# Shaping a nanobody against a Hymenobacter lipocalin

The target is a lipocalin family protein from an unclassified Hymenobacter.

Target sequence: MKLLYASLLLCSISACKPDKDAGPAIIVGRWQLTSVECYCVPSPTPNVAVEFKADGSVVFYKDNKEEARGTYAFTTGKTPCSPNDVPVLELKTSSAFPSGSPAYTIKPSELVIDYGLCVDLFRMTYRRD

Starting nanobody: QVQLVETGGGLVQPGGSLKLSCAASGSLSSMLIVGWYRQAPGKQRELVATMIGSFYTTSEDSVKGRFTISRDNAKNTVYLQMNSLKPEDTAVYYCNAVTLRGYITRYWGQGTQVTVSS

The predicted pose of the binder on its target:
């Protein structure tokens, strides 16, 4: 009786929560852009924010107005900066920016999204609002 | 396959203005980055101005306040408005565009000459 109960619990846990669908839950919320690194002369950081919602939607704001909207997902893939699969943030919108599969780093109060600084594109750093 | 063609260069006196145009043969709205570079004789090509998406523009310090990059996606055209031109702005100006679709593709125009001289 105990062994059958334990088997059902293990099956339920594995079937109910695939980690790839959950992603890093700490991304949920609103993030304010604090810097843009590029192969360029520095300019004042624009007023850009991004909001990640628990339902998998994402909204980008410029000057507090919606600029783009779409979906996000966590997956793995190659980037221009890495020959091996790395964690990537898949962003799907109707615009070239912010769409793509940039590499990312996330901490409780810092989000870095890297579109390819190593190949002279850009990297964006956000703080949690 | 995107082709970029620059126009609007020419001879201008110091303090004058020119507006460069860069016509793209493909959809400009798919370009993650657009920019202008210049190369003076005997010098390396240098970035003049760039625009990332619709939200971030930068320009070289020597042209700040004088040059403005813009784009019109409906016309598939990138612009460089150049005001208060100086002799040191004399160069061949190149349009550049970048797509990122799993890999980077960079497009360059053939250039247009700008000469600032009395």

All structures and binding outcomes here are computed predictions, and none has been measured.

## 1. T58S

Problem: The binder's Thr58, in CDR2, rests against target Cys40 and Ser43. What happens when T58S removes its methyl group?

Solution: The substitution is predicted to strengthen binding. Ser58 keeps the Cys40 contact and hydrogen-bonds to the backbone of target Val41, perhaps because the smaller side chain orients its hydroxyl more freely. This design becomes the parent sequence, on which further substitutions are made.

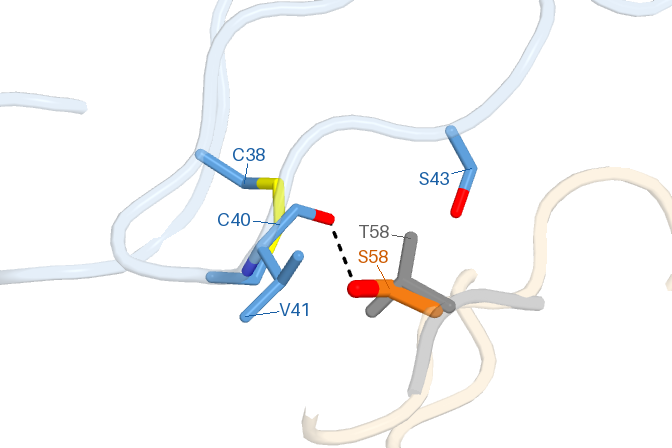
T58S, with the old side chain gray, the new one orange, and target Cys38, Cys40, Val41 and Ser43 blue. In every panel, a dashed line is a polar contact in that particular model; the discussion ignores those that don't recur across predictions.

## 2. F55V+Y56T+S58D

Problem: Binder Phe55 touches target Val48, Lys62, Phe97 and Met124. Its neighbour Tyr56 meets target Val36, Cys38, Ser43 and Pro46 and hydrogen-bonds to the Ser43 backbone, while binder Ser58 holds Cys40 and Val41. How does F55V+Y56T+S58D fare?

Solution: Predicted binding weakens sharply, and the parent sequence stays. The nanobody can no longer be placed reliably on the target. Losing two aromatic rings is a plausible cause, though the new charge may contribute.

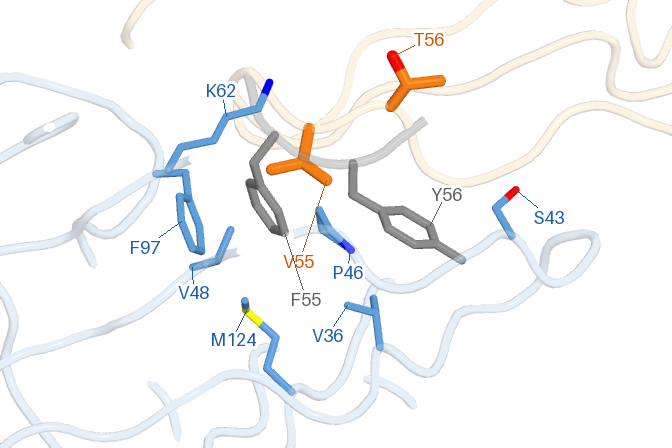
Y56T and F55V laid onto the parent's pose, near target Val36, Pro46, Val48 and Phe97.

## 3. S29G+S30D+G53T

Problem: Binder Ser29 shares a backbone hydrogen bond with target Ala96, while binder Ser30 and Gly53 graze target Ala96 and Phe97, respectively. What follows from S29G+S30D+G53T?

Solution: The trio is predicted to weaken binding greatly and is dropped. Thr53 engages target Ala96, Phe97 and Pro98, but Gly29 has no lasting partner, Asp30 only brushes target Ser99, and binder Tyr56 loses its hydrogen bond. The new contacts may come at the cost of unseating CDR2.

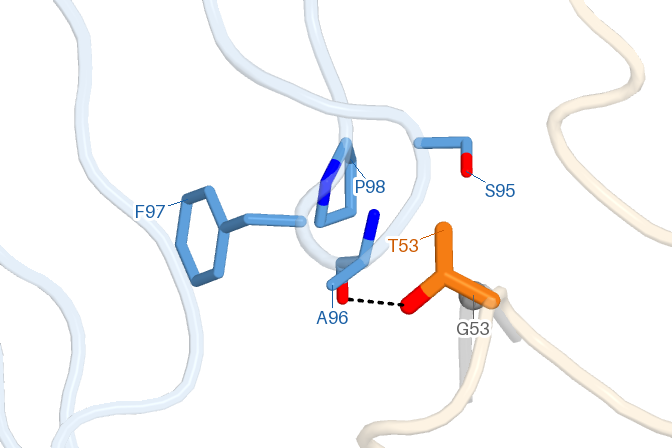
G53T beside target Ser95, Ala96, Phe97 and Pro98.

## 4. I33T

Problem: Ile33, in the binder's CDR1, lies against target Leu121 and Phe122. Does making it smaller and more polar with I33T matter?

Solution: Predicted binding is essentially unchanged, so the parent sequence stands. Thr33 keeps only Phe122, while binder Val98 picks up Leu121, which may offset the loss.

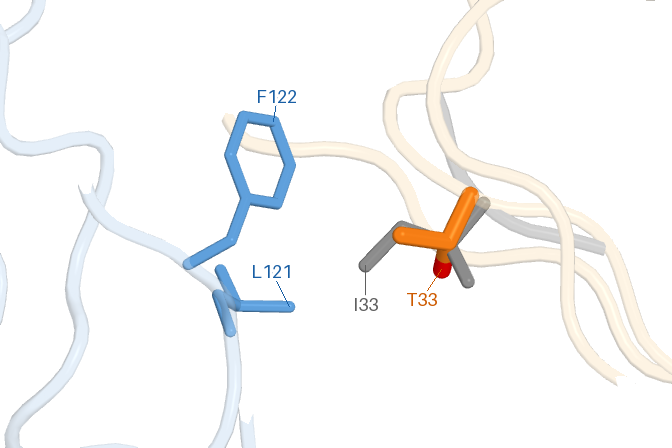
I33T beside target Leu121 and Phe122.

## 5. I33T+G53L+I104V

Problem: Binder Ile33 touches target Leu121 and Phe122, and Gly53 skims target Phe97. In CDR3, Ile104 meets target Pro80, Val119 and Leu121. What does I33T+G53L+I104V do?

Solution: Together they are predicted to strengthen binding, and all three enter the parent sequence. Leu53 reaches target Pro98, Tyr115, Phe122 and Met124, while Thr33 retains Phe122 and Val104 retains Pro80. Covering a largely nonpolar patch that glycine cannot reach is a likely explanation, but G53L is not tested alone.

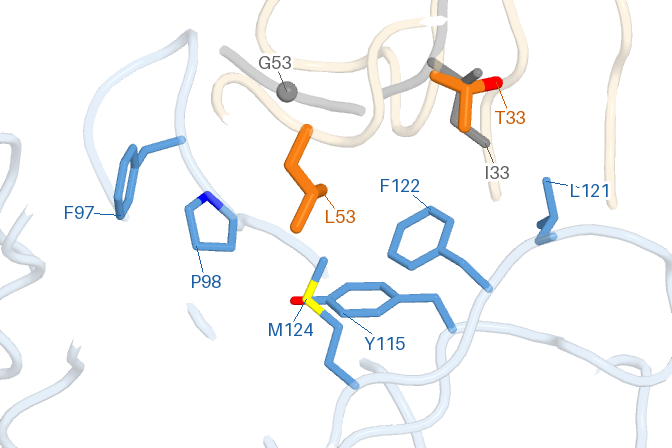
G53L and I33T among target Phe97, Pro98, Tyr115, Phe122 and Met124.

## 6. R101K

Problem: Arg101, in the binder's CDR3, has no persistent partner on the target. What should we expect of R101K?

Solution: The prediction hardly moves, and the substitution is not kept. Lys101 finds no partner either, so exchanging positive side chains here probably leaves the interface undisturbed.

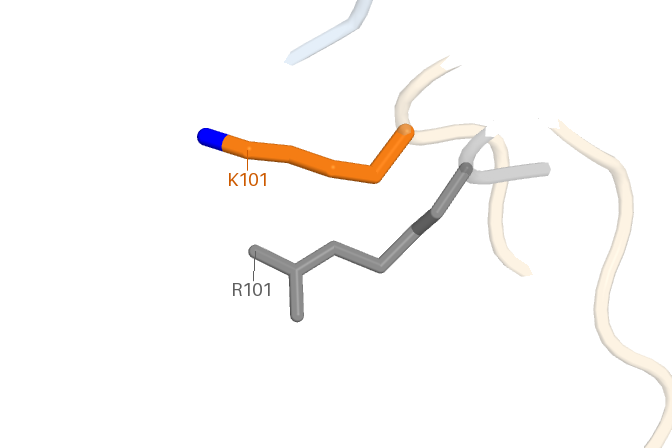
R101K, with no target residue near enough to draw.

## 7. S29Y+L53Y+Y56L

Problem: Binder Ser29 brushes target Ser95 and Ala96, Leu53 covers the patch around target Phe122, and Tyr56 holds target Val36, Ser43 and Pro46. Where does S29Y+L53Y+Y56L lead?

Solution: Binding is predicted to weaken severely, and the design is set aside. Tyr29 settles against Ser95 and Ala96, but Tyr53 touches only target Phe97 and Pro98, and Leu56 only Pro46. Binder Thr57 also loses its backbone hydrogen bond to Ser43. The CDR2 losses probably outweigh the CDR1 gain.

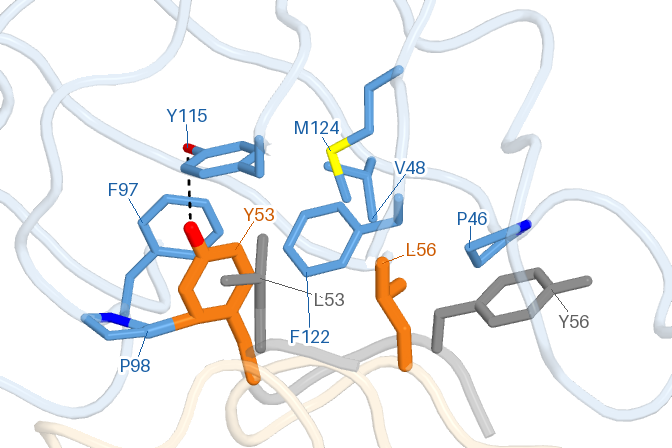
L53Y and Y56L near target Pro46, Phe97, Pro98, Tyr115 and Phe122.

## 8. S54R

Problem: Binder Ser54 makes only glancing contact with target Ala96 and Phe97. What comes of the long, positive side chain introduced by S54R?

Solution: Modelled binding stays level, and the parent sequence is retained. Arg54 forms a salt bridge with target Glu67 and leans on Ala96. The cost of ordering arginine and stripping water from both charges may cancel the benefit.

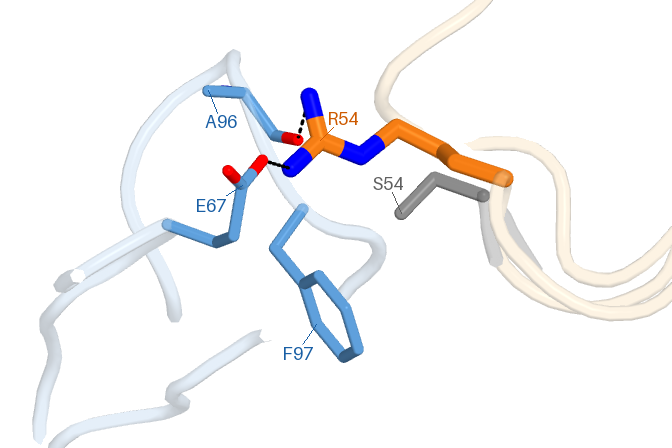
S54R with target Glu67, Ala96 and Phe97.

## 9. S29F+S30G+T50I

Problem: On the binder, Ser29 skims target Ser95 and Ala96, Ser30 has no stable contact, and Thr50 touches target Cys40. Does S29F+S30G+T50I shift the balance?

Solution: No appreciable change in binding is predicted, and none of the three is kept. Phe29 lies against Ser95 and Ala96, Gly30 grazes target Pro98 and Ser99, and Ile50 still meets Cys40. The small residues facing Phe29 may offer a ring little burial.

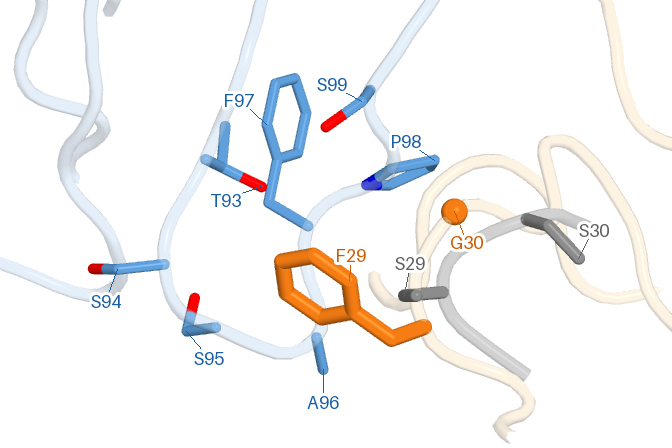
S29F and S30G along the target stretch from Thr93 to Ser99.

## 10. F55G+Y56F+G102L

Problem: Binder Phe55 sits against target Val48, Phe97 and Met124, Tyr56 bonds to target Ser43 beside Val36 and Pro46, and Gly102 just reaches target Pro80. What is the effect of F55G+Y56F+G102L?

Solution: The combination is predicted to weaken binding drastically and is discarded. No dependable bound arrangement emerges. Removing the side chain at 55 and the hydroxyl at 56 plausibly undermines CDR2, though Leu102 could share the blame.

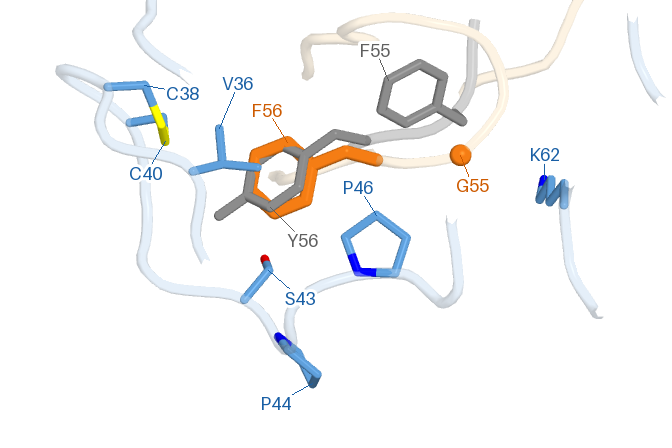
Y56F and F55G with target Val36, Cys38, Ser43, Pro46 and Lys62.

## 11. Y103M

Problem: Binder Tyr103, in CDR3, makes no sustained contact with the target. What if Y103M replaces its ring with a flexible chain?

Solution: Expected binding is about the same, and the parent sequence remains. Met103 is equally unengaged, suggesting that the ring adds little to the interface.

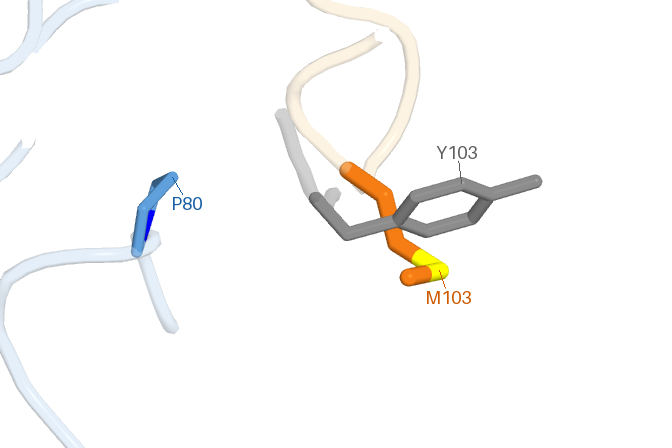
Y103M near target Pro80.

## 12. S29T+I52W+Y56I

Problem: Binder Ser29 lightly meets target Ser95 and Ala96, Ile52 touches target Cys38 and Phe122, and Tyr56 holds target Val36, Ser43 and Pro46. How does S29T+I52W+Y56I compare?

Solution: Far weaker binding is predicted, so the design is dropped. Thr29 makes a backbone hydrogen bond with Ala96 and Trp52 trades Cys38 for Val36, but Ile56 keeps only Pro46 and loses the Ser43 hydrogen bond. Binder Leu53 and Phe55 also shed contacts, so tryptophan's bulk may compound the loss of tyrosine.

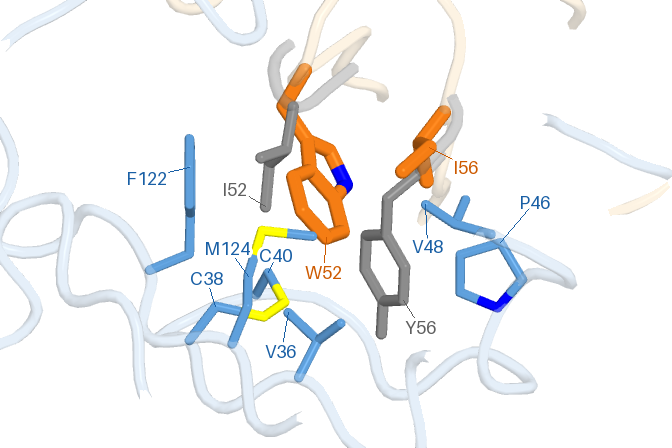
Y56I and I52W among target Val36, Cys38, Pro46 and Phe122.

## 13. S54R+L100T+Y103G

Problem: Binder Ser54 grazes target Ala96 and Phe97, Leu100 rests on target Pro80, and Tyr103 lacks a regular partner. What does S54R+L100T+Y103G bring?

Solution: This design is predicted to strengthen binding and becomes the parent sequence. Arg54 again pairs with target Glu67, Thr100 brushes target Pro80, Tyr115 and Leu121, and Gly103 stays unengaged. S54R alone makes no clear difference, so the CDR3 substitutions seem to matter, by themselves or with it. The contacts do not explain how.

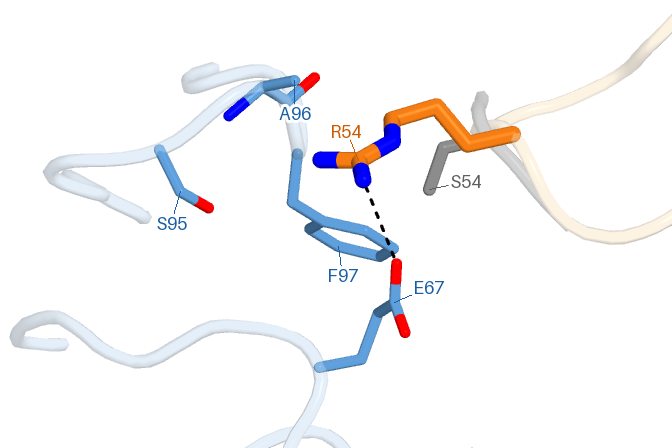
S54R beside target Glu67, Ser95, Ala96 and Phe97.

## 14. L53T+F55R+Y56E

Problem: Binder Leu53 and Phe55 both touch target Phe97 and Met124, among others, while Tyr56 lies against target Val36, Ser43 and Pro46. How does this surface respond to L53T+F55R+Y56E?

Solution: Modelled binding weakens steeply, and the parent sequence is unchanged. The binder finds no convincing position on the target. Polar and charged groups are probably poor partners for this mostly hydrophobic surface, which offers little to replace their water.

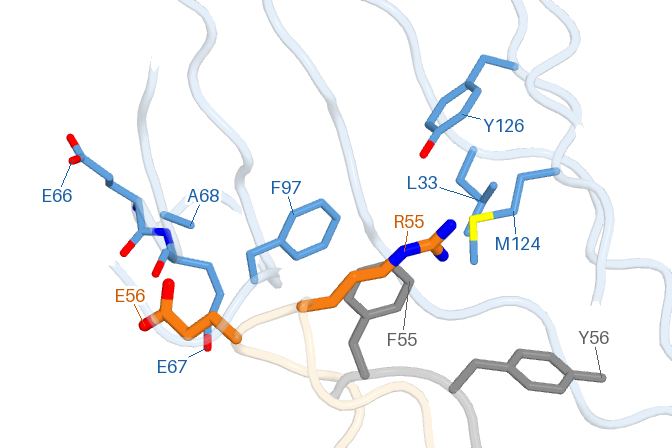
F55R and Y56E laid onto the parent's pose, near target Leu33, Glu67, Phe97 and Met124.

## 15. L32Q+L53W+Y56N

Problem: Binder Leu32 and Leu53 share target Pro98, Tyr115 and Phe122, and Tyr56 spans target Val36, Ser43 and Pro46. What results from L32Q+L53W+Y56N?

Solution: These substitutions are predicted to weaken binding greatly and are not adopted. Gln32 keeps only Phe122, and Asn56 has no lasting contact. Trp53 hydrogen-bonds to the backbone of target Phe97 but gives up Tyr115, Phe122 and Met124. Like Tyr53 earlier, it may be too large for leucine's place.

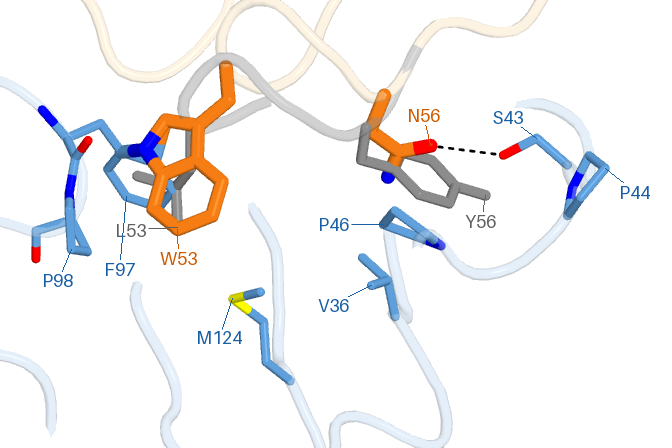
L53W and Y56N with target Val36, Ser43, Pro46, Phe97 and Pro98.

## 16. Y56E

Problem: Binder Tyr56 contacts target Val36, Ser43 and Pro46 and hydrogen-bonds to the Ser43 backbone. What does Y56E do on its own?

Solution: It is predicted to weaken binding sharply, and the parent sequence stands. Glu56 holds nothing consistently, binder Ser58 loses its hydrogen bond to target Val41, and binder Thr50 and Phe55 release target Cys40 and Met124, respectively. Tyrosine therefore appears to steady much of CDR2.

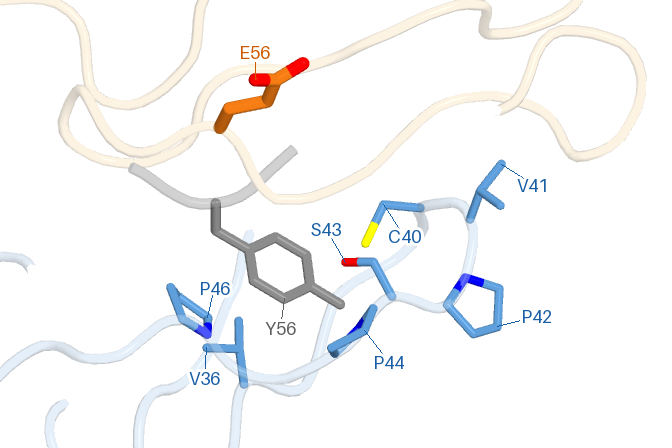
Y56E beside target Val36, Cys40, Val41, Ser43 and Pro46.

## What the predictions favor

Design 13 is the best overall. It carries I33T+G53L+S54R+T58S+L100T+Y103G+I104V, has a confidently modelled interface, and is predicted to bind far more strongly than the starting nanobody.

Final sequence: QVQLVETGGGLVQPGGSLKLSCAASGSLSSMLTVGWYRQAPGKQRELVATMILRFYTSSEDSVKGRFTISRDNAKNTVYLQMNSLKPEDTAVYYCNAVTTRGGVTRYWGQGTQVTVSS

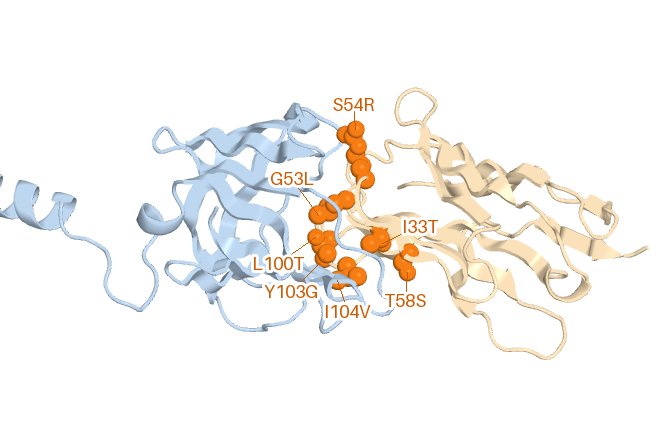
The final complex, with the target pale blue, the binder pale orange, and side chains that differ from the start as orange spheres.

The predictions favor an interface carried by the binder's CDR2. The clearest preference is tyrosine at 56, which lies against target Val36 and Pro46 and hydrogen-bonds to Ser43. Every design replacing it fares far worse, although only Y56E isolates the effect. Serine is preferred to threonine at 58, where it bonds to the backbone of target Val41.

Hydrophobic side chains appear to suit the surface around target Phe97, Phe122 and Met124: leucine at binder position 53 and phenylalanine at 55, supported by Leu32 and Ile52. That evidence comes from contacts and combined substitutions. Binder Arg54 adds a salt bridge that brings no predicted gain alone. In CDR3, Val98 and Val104 supply nonpolar contacts and Arg106 bonds to the backbone of target Val119, while positions 101 and 103 tolerate the changes tried.

The predictions argue against removing the binder's aromatic rings at 55 and 56, putting charges in their place, or, less certainly, crowding 52 and 53 with large rings.